The target was an Asp23/Gls24 family envelope stress response protein from Streptomycetaceae: MSGDAQLHAAVLRAAAGAAKDTPGVAFLRPGLGELLRGTVTREAPAGRNGRVAGVRAERGPGPGQWRIRVHLAVRRGHRALDVTRAVRPRVMAAVQEALRTAGEAATTVAVSVTVTDIT

The starting design was a 73-residue minibinder: GWLVVVELSDKGEYLNIYPLDNPGNPRELPAYYEGKSFNDMSFDDLKDALRKNFPELSDSDIEEIAEKIEKFQ

A model of the two together, with the target as the first chain:
Amino acid sequence: MSGDAQLHAAVLRAAAGAAKDTPGVAFLRPGLGELLRGTVTREAPAGRNGRVAGVRAERGPGPGQWRIRVHLAVRRGHRALDVTRAVRPRVMAAVQEALRTAGEAATTVAVSVTVTDIT
Amino acid sequence: GWLVVVELSDKGEYLNIYPLDNPGNPRELPAYYEGKSFNDMSFDDLKDALRKNFPELSDSDIEEIAEKIEKFQ
């Protein structure tokens, strides 16, 4: 668990960096999608140290499994589908590299990207 | 009112459509409908797809949602 907290923070930073670097991404959106879901059915528990706006990372049920959720706004002049298709593999690759650097073998990284608006 | 978002995951590419007065009950529409991406659908095509998938929605709801989908095009 304690080693997981350090790893979790590294995964969040890698995901956020890759998303922010993708052409067409205006910014990550802190909490808007989560606020809507939390208002209706559930709220995510208070996060761990190292939370990054617009990114959540969770361990999957099996060894080496990770689930990443990214919420972002897309720049005007870009299509939402094009940006999501570009962001997802970059986030996946960045998180896989962070896990490899931390010594994790045989990882599976699932990435969900949500565009909430065009800005 | 309505909130429309675009989502890509292992499940695929979807439009998620949240009623603001009841956001725990969203609707999903695949980003591809009958072989056509929503990026390439006319306003009338968008409305037709919404009517077919969500027959309970009023005409004014359909118009608002279609307008919001167009913003992502």
């Amino acid at each position: 668990m304690s080693g997981d907290a350090q790893l979790h923070a590294a995964v969040l930073r890698a995901a956020a960096g890759a998303a922010k670097d993708t052409p067409g991404v205006a910014f990550l959106r802190p909490g808007l999608g989560e606020l809507l879901r939390g208002t209706v059915t559930r709220e995510a528990p208070a996060g761990r140290n190292g939370r990054v706006a617009g990114v959540r990372a969770e361990r999957g049920p099996g060894p080496g499994q990770w689930r990443i959720r990214v919420h972002l706004a897309v720049r005007r002049g870009h299509r939402a589908l094009d940006v999501t298709r570009a962001v997802r593999p970059r986030v996946m690759a960045a998180v896989q590299e962070a896990l490899r650097t931390a010594g994790e073998a045989a990882t599976t990284v699932a990435v969900s990207v949500t565009v909430t608006d065009i800005t | 009112g309505w909130l429309v978002v675009v989502e890509l995951s292992d499940k695929g590419e979807y439009l998620n459509i949240y009623p603001l007065d009841n956001p725990g009950n969203p609707r999903e529409l695949p980003a591809y409908y009958e072989g056509k991406s929503f990026n390439d659908m006319s306003f009338d095509d968008l409305k037709d797809a919404l009517r077919k998938n969500f027959p309970e929605l009023s005409d004014s709801d359909i118009e608002e949602i279609a307008e919001k989908i167009e913003k992502f095009q």

The site combined a target strand with nearby helices. The binder's first strand lay alongside the target's, with Val6 and Leu8 making backbone hydrogen bonds to target Val115 and Val113. Beside this pairing, a target helix offered nonpolar Ala80 and Leu81, polar Thr84, and positively charged Arg85 and Arg88. All structures here were modelled, so every binding effect is a prediction rather than a measurement.

The first design carried L8H, and the modelled interaction got stronger. Histidine kept leucine's backbone bond and its fit against target Thr84, Arg85 and Arg88, while adding hydrogen bonds to Thr84 and Arg88. A polar side chain probably suited these polar neighbours. This became the working design.

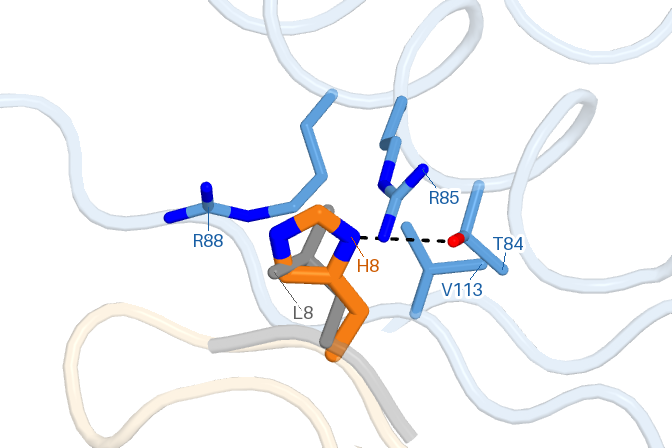
L8H beside target Thr84, Arg85 and Arg88, with the old side chain gray, the new one orange and target residues blue. Only one of the repeated predictions is pictured each time, with dashes for its possible hydrogen bonds; the text goes by what most predictions agree on, which may be fewer bonds.

Pairing E7R with H8D left computed binding about level. Asp8 formed a salt bridge to target Arg88, and position 7 switched its hydrogen bond from target Ser112 to Thr114. However, binder Asp10 lost its own bridge to Arg88 and binder Tyr32 its bond to Arg85, so gains and losses may have cancelled. Neither edit was kept.

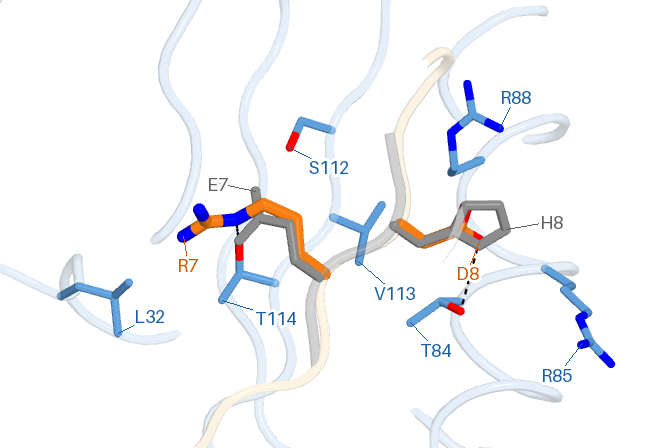
H8D and E7R with target Thr84, Arg88, Ser112 and Thr114.

With V5T and N39D, computed binding went up. Threonine rested on target Thr114 and Thr116 as valine had, and Asp39, like asparagine, only grazed target Arg79 and Leu81. These contacts did not explain the gain, though negative charge near Arg79 may have helped. Both edits entered the working design.

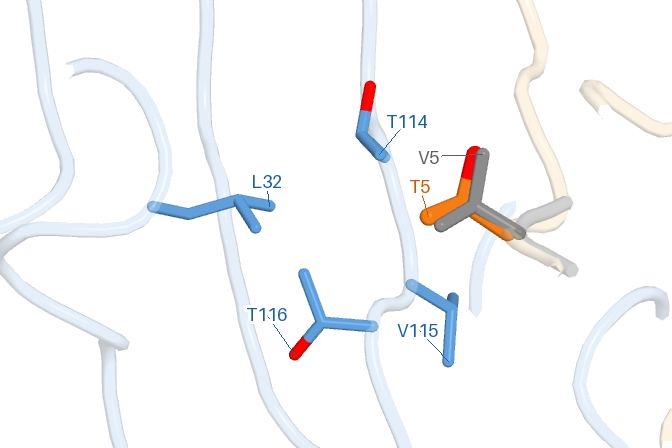
V5T beside target Thr114 and Thr116.

E7Q made no real difference to predicted binding and was dropped. Glutamine kept glutamate's hydrogen bond to target Ser112, suggesting that this contact did not need a charge.

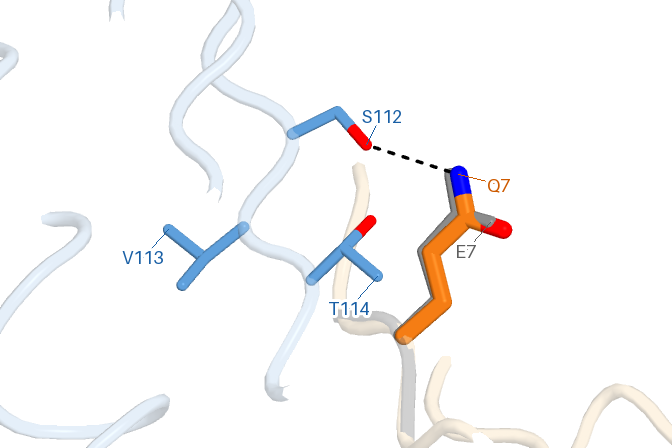
E7Q beside target Ser112, Val113 and Thr114.

A design combining E7G, E13D and F72I was less likely to bind, by the model. Glycine gave up the bond to target Ser112, while Asp13 still bridged to target Arg85. Binder Phe72 had covered target Ala80 and the stretch from Val115 to Ile118, but the smaller isoleucine lost Ala80 and Ile118. Binder His8 also lost its bonds to Thr84 and Arg88. No single edit could be blamed, and none was kept.

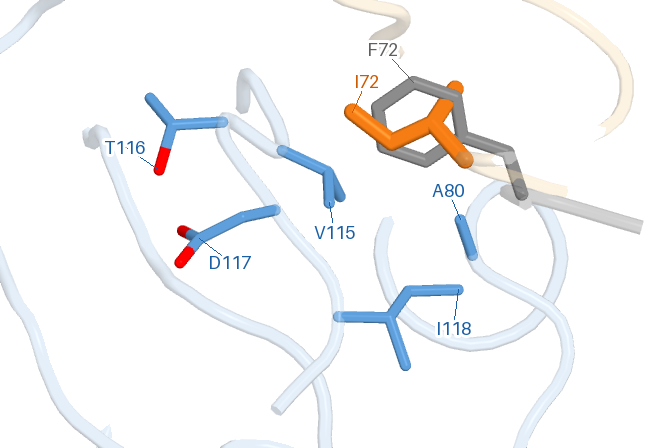
F72I with target Ala80 and Val115 through Ile118.

The modelled interaction got much weaker with H8L and F38P, and both were discarded. Leucine gave up histidine's hydrogen bonds to target Thr84 and Arg88. Proline still touched target Leu81, as phenylalanine had, but its constrained backbone may have strained the binder's loop.

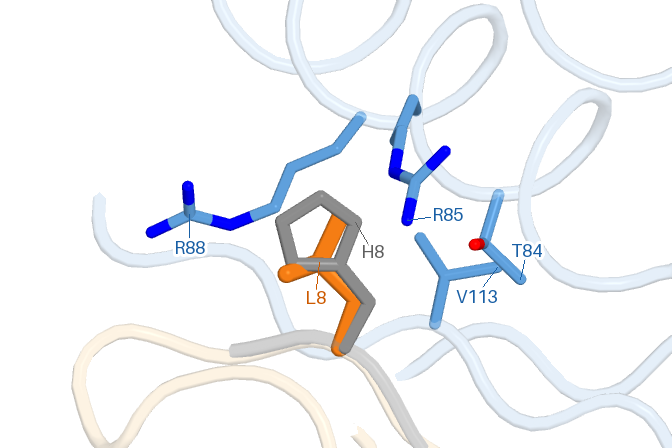
H8L among target Thr84, Arg85, Arg88 and Val113.

Next came H8D, G24D and S37Y, and computed binding went up. Asp8 kept a hydrogen bond to target Thr84 and formed a salt bridge with Arg88. Asp24 reached target Arg37, where glycine had made no lasting contact, while Tyr37 stayed at the fringe, much like serine. Extra negative charge plausibly suited this arginine-rich surface, though the credit could not be divided. All three joined the working design, in which binder Asp39 and Asp40 both bridged to target Arg79.

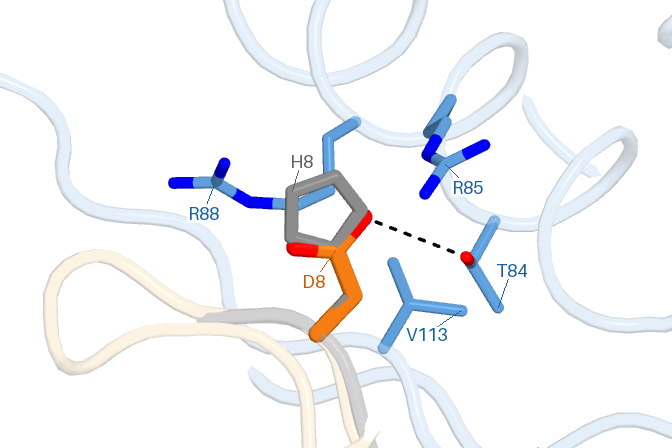
H8D among target Thr84, Arg85, Arg88 and Val113.

After D8L and S9T, the design was about as likely to bind, by the model. Leucine traded aspartate's bonds to target Thr84 and Arg88 for packing that included Arg85, and Thr9 sat against target Ser112 as serine had. Binder Glu7 and Asp10 lost polar contacts, perhaps offset by binder Ala31 and Tyr37 settling against target Leu81. The working design stayed unchanged.

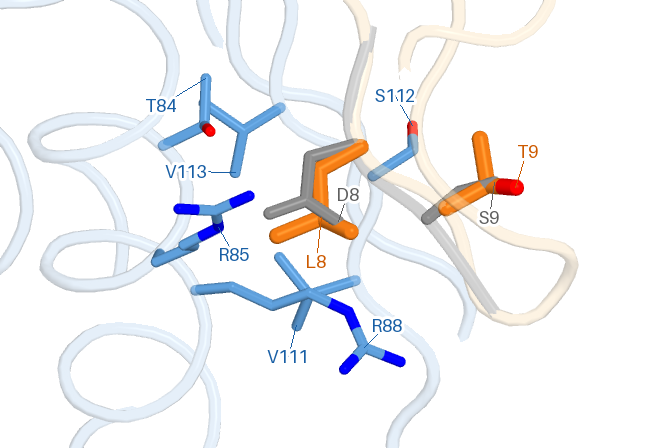
D8L and S9T with target Thr84, Arg85, Arg88 and Ser112.

E13Y alone sent computed binding sharply down and was rejected. Tyrosine still lay against target Leu81 and even bonded to its backbone, but glutamate's salt bridge to target Arg85 was gone. Binder Val6 also lost its hold on Ala80 and Leu81, and Phe72 its backbone bond to Ala80. The ring probably disturbed nearby packing as well as removing a useful charge.

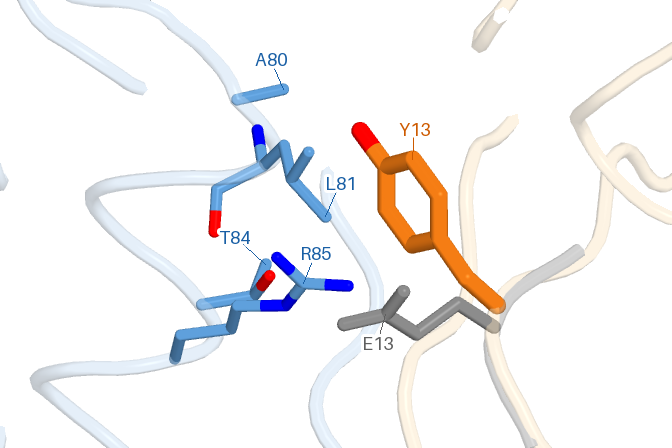
E13Y beside target Ala80, Leu81, Thr84 and Arg85.

Together, D40W and K71Y weakened the modelled interaction. Tryptophan leaned on target Arg79 where aspartate had made a salt bridge, and tyrosine met target Ile118, which lysine had only brushed. The added packing apparently did not repay the lost charge pair, and neither edit was kept.

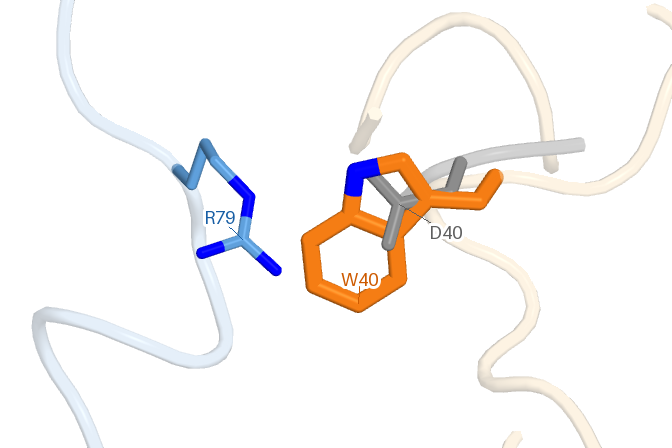
D40W beside target Arg79.

The design with F38M, D39G and F72N was far less likely to bind, by the model, and was set aside. Met38 lost phenylalanine's contact with target Leu81, Gly39 lost aspartate's hold on target Arg79, and small, polar Asn72 only skimmed the patch Phe72 had covered. Any of these losses could have contributed.

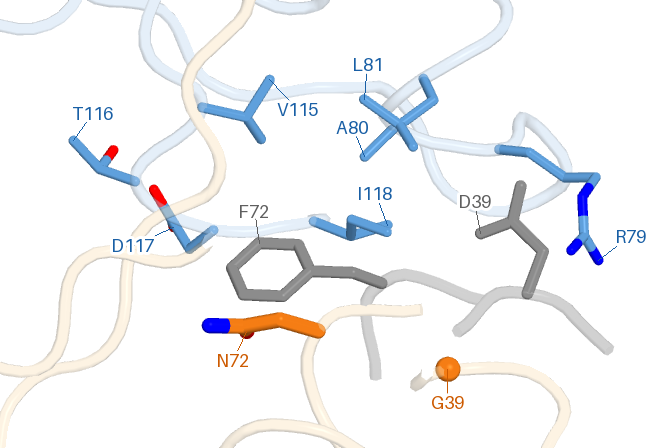
F72N and D39G with target Arg79 through Leu81 and Val115 through Ile118.

Computed binding held steady with L3M, which was not adopted. Leucine had touched target Leu36, and methionine reached Leu32 and Leu35 as well. Wider coverage of this nonpolar patch seemed to bring little.

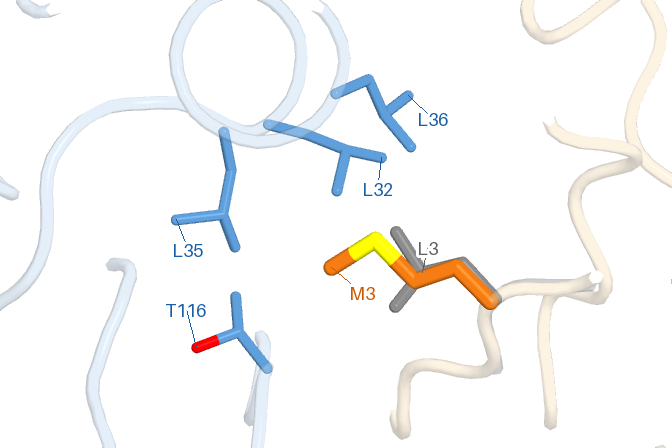
L3M near target Leu32, Leu35 and Leu36.

Combining E7Q with D39T lowered computed binding, so the working design stood. Gln7 again kept the bond to target Ser112, while Thr39 hydrogen-bonded to target Arg79 but could not form a salt bridge. Since E7Q had been neutral earlier, the lost charge at position 39 was the likelier cause.

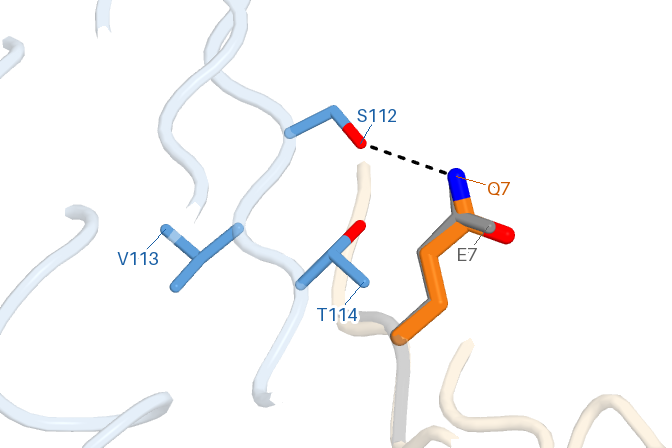
E7Q with target Ser112, Val113 and Thr114.

E13D and L20K gave a weaker modelled interaction and were not retained. Asp13 kept glutamate's contacts with target Leu81 and Arg85, and position 20 remained at the edge of target Leu36. Binder Asp8, however, lost its hydrogen bond to Thr84 and its packing against Arg88. The shorter acid may have shifted the fit along the helix, though an effect of the lysine could not be excluded.

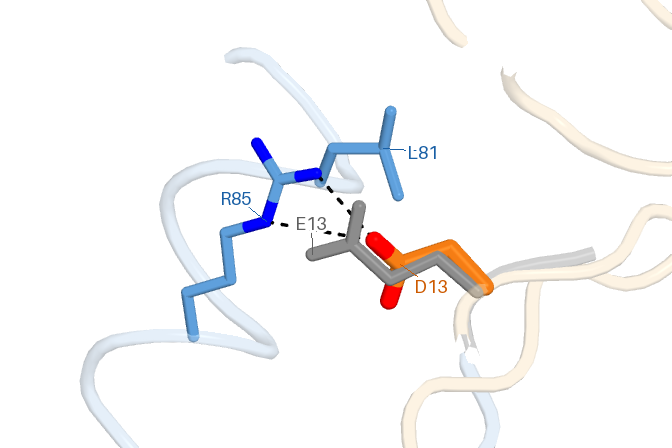
E13D beside target Leu81 and Arg85.

D24S left the modelled interaction essentially unchanged. Serine lost the salt bridge to target Arg37, suggesting that this bridge had contributed little to the earlier three-edit gain. The working design kept Asp24.

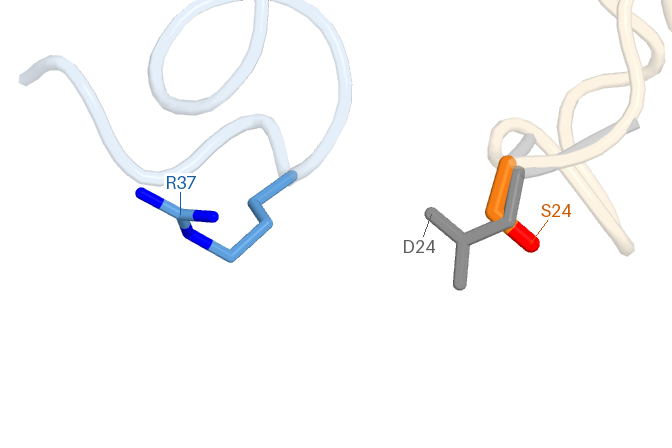
D24S near target Arg37.

With Y18W and D39G, computed binding went down steeply, and both were rejected. Tryptophan added target Leu32 to tyrosine's contact with Leu36, but glycine all but let go of target Arg79. Binder Phe38 also came away from Leu81, and Phe72 from Ala80. A loop loosened by glycine could explain this, as could displacement by the larger ring.

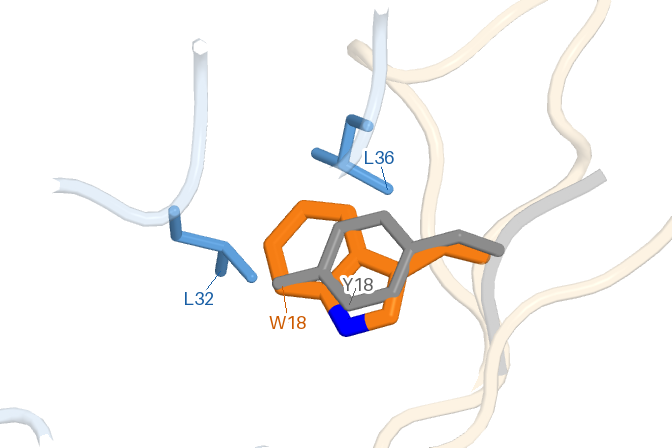
Y18W beside target Leu32 and Leu36.

D39S with F72L made the design less likely to bind, by the model. Serine hydrogen-bonded to target Arg79 without aspartate's salt bridge, and leucine retained only target Asp117 from phenylalanine's broad footprint. Both losses may have mattered, and neither edit was kept.

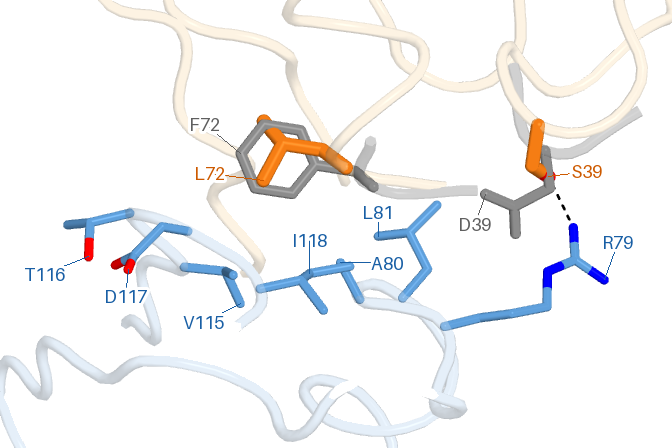
F72L and D39S with target Arg79 through Leu81 and Val115 through Ile118.

The best design overall carried V5T, L8D, G24D, S37Y and N39D. Its interface was predicted with confidence, and its modelled interaction was much stronger than at the start.

Its sequence was: GWLVTVEDSDKGEYLNIYPLDNPDNPRELPAYYEGKYFDDMSFDDLKDALRKNFPELSDSDIEEIAEKIEKFQ

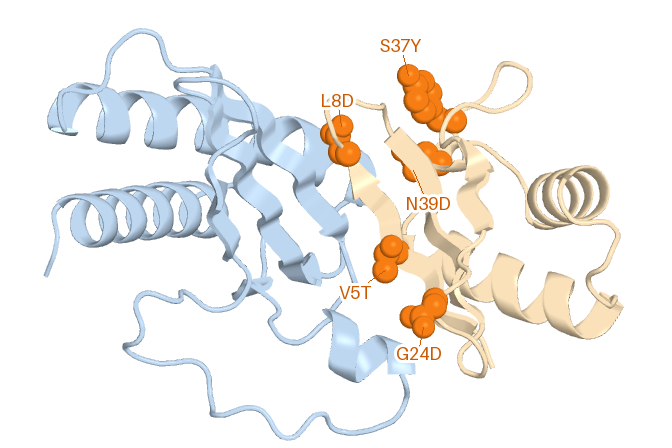
The final complex, with the target pale blue, the binder pale orange and side chains that differ from the start as orange spheres.

For this target, the predictions favored a binder strand paired through positions 6 and 8 with target Val115 and Val113, flanked by acids facing the arginines. The best-supported choices were binder Glu13 for target Arg85 and binder Asp39, probably with Asp40, for target Arg79. Binder Phe38 against target Leu81 and Phe72 across Ala80 and Val115 through Ile118 also looked worth keeping, although neither was edited alone.

Binder position 8 allowed more choice: histidine beat leucine in isolation, while aspartate and leucine fared similarly alongside another edit. Positions 3, 7 and 24 tolerated methionine, glutamine and serine, respectively. The predictions argued against trading the salt bridges at 13 or 40 for aromatic bulk, removing the charge at 39, shrinking Phe72, or putting proline at 38 or glycine at 39.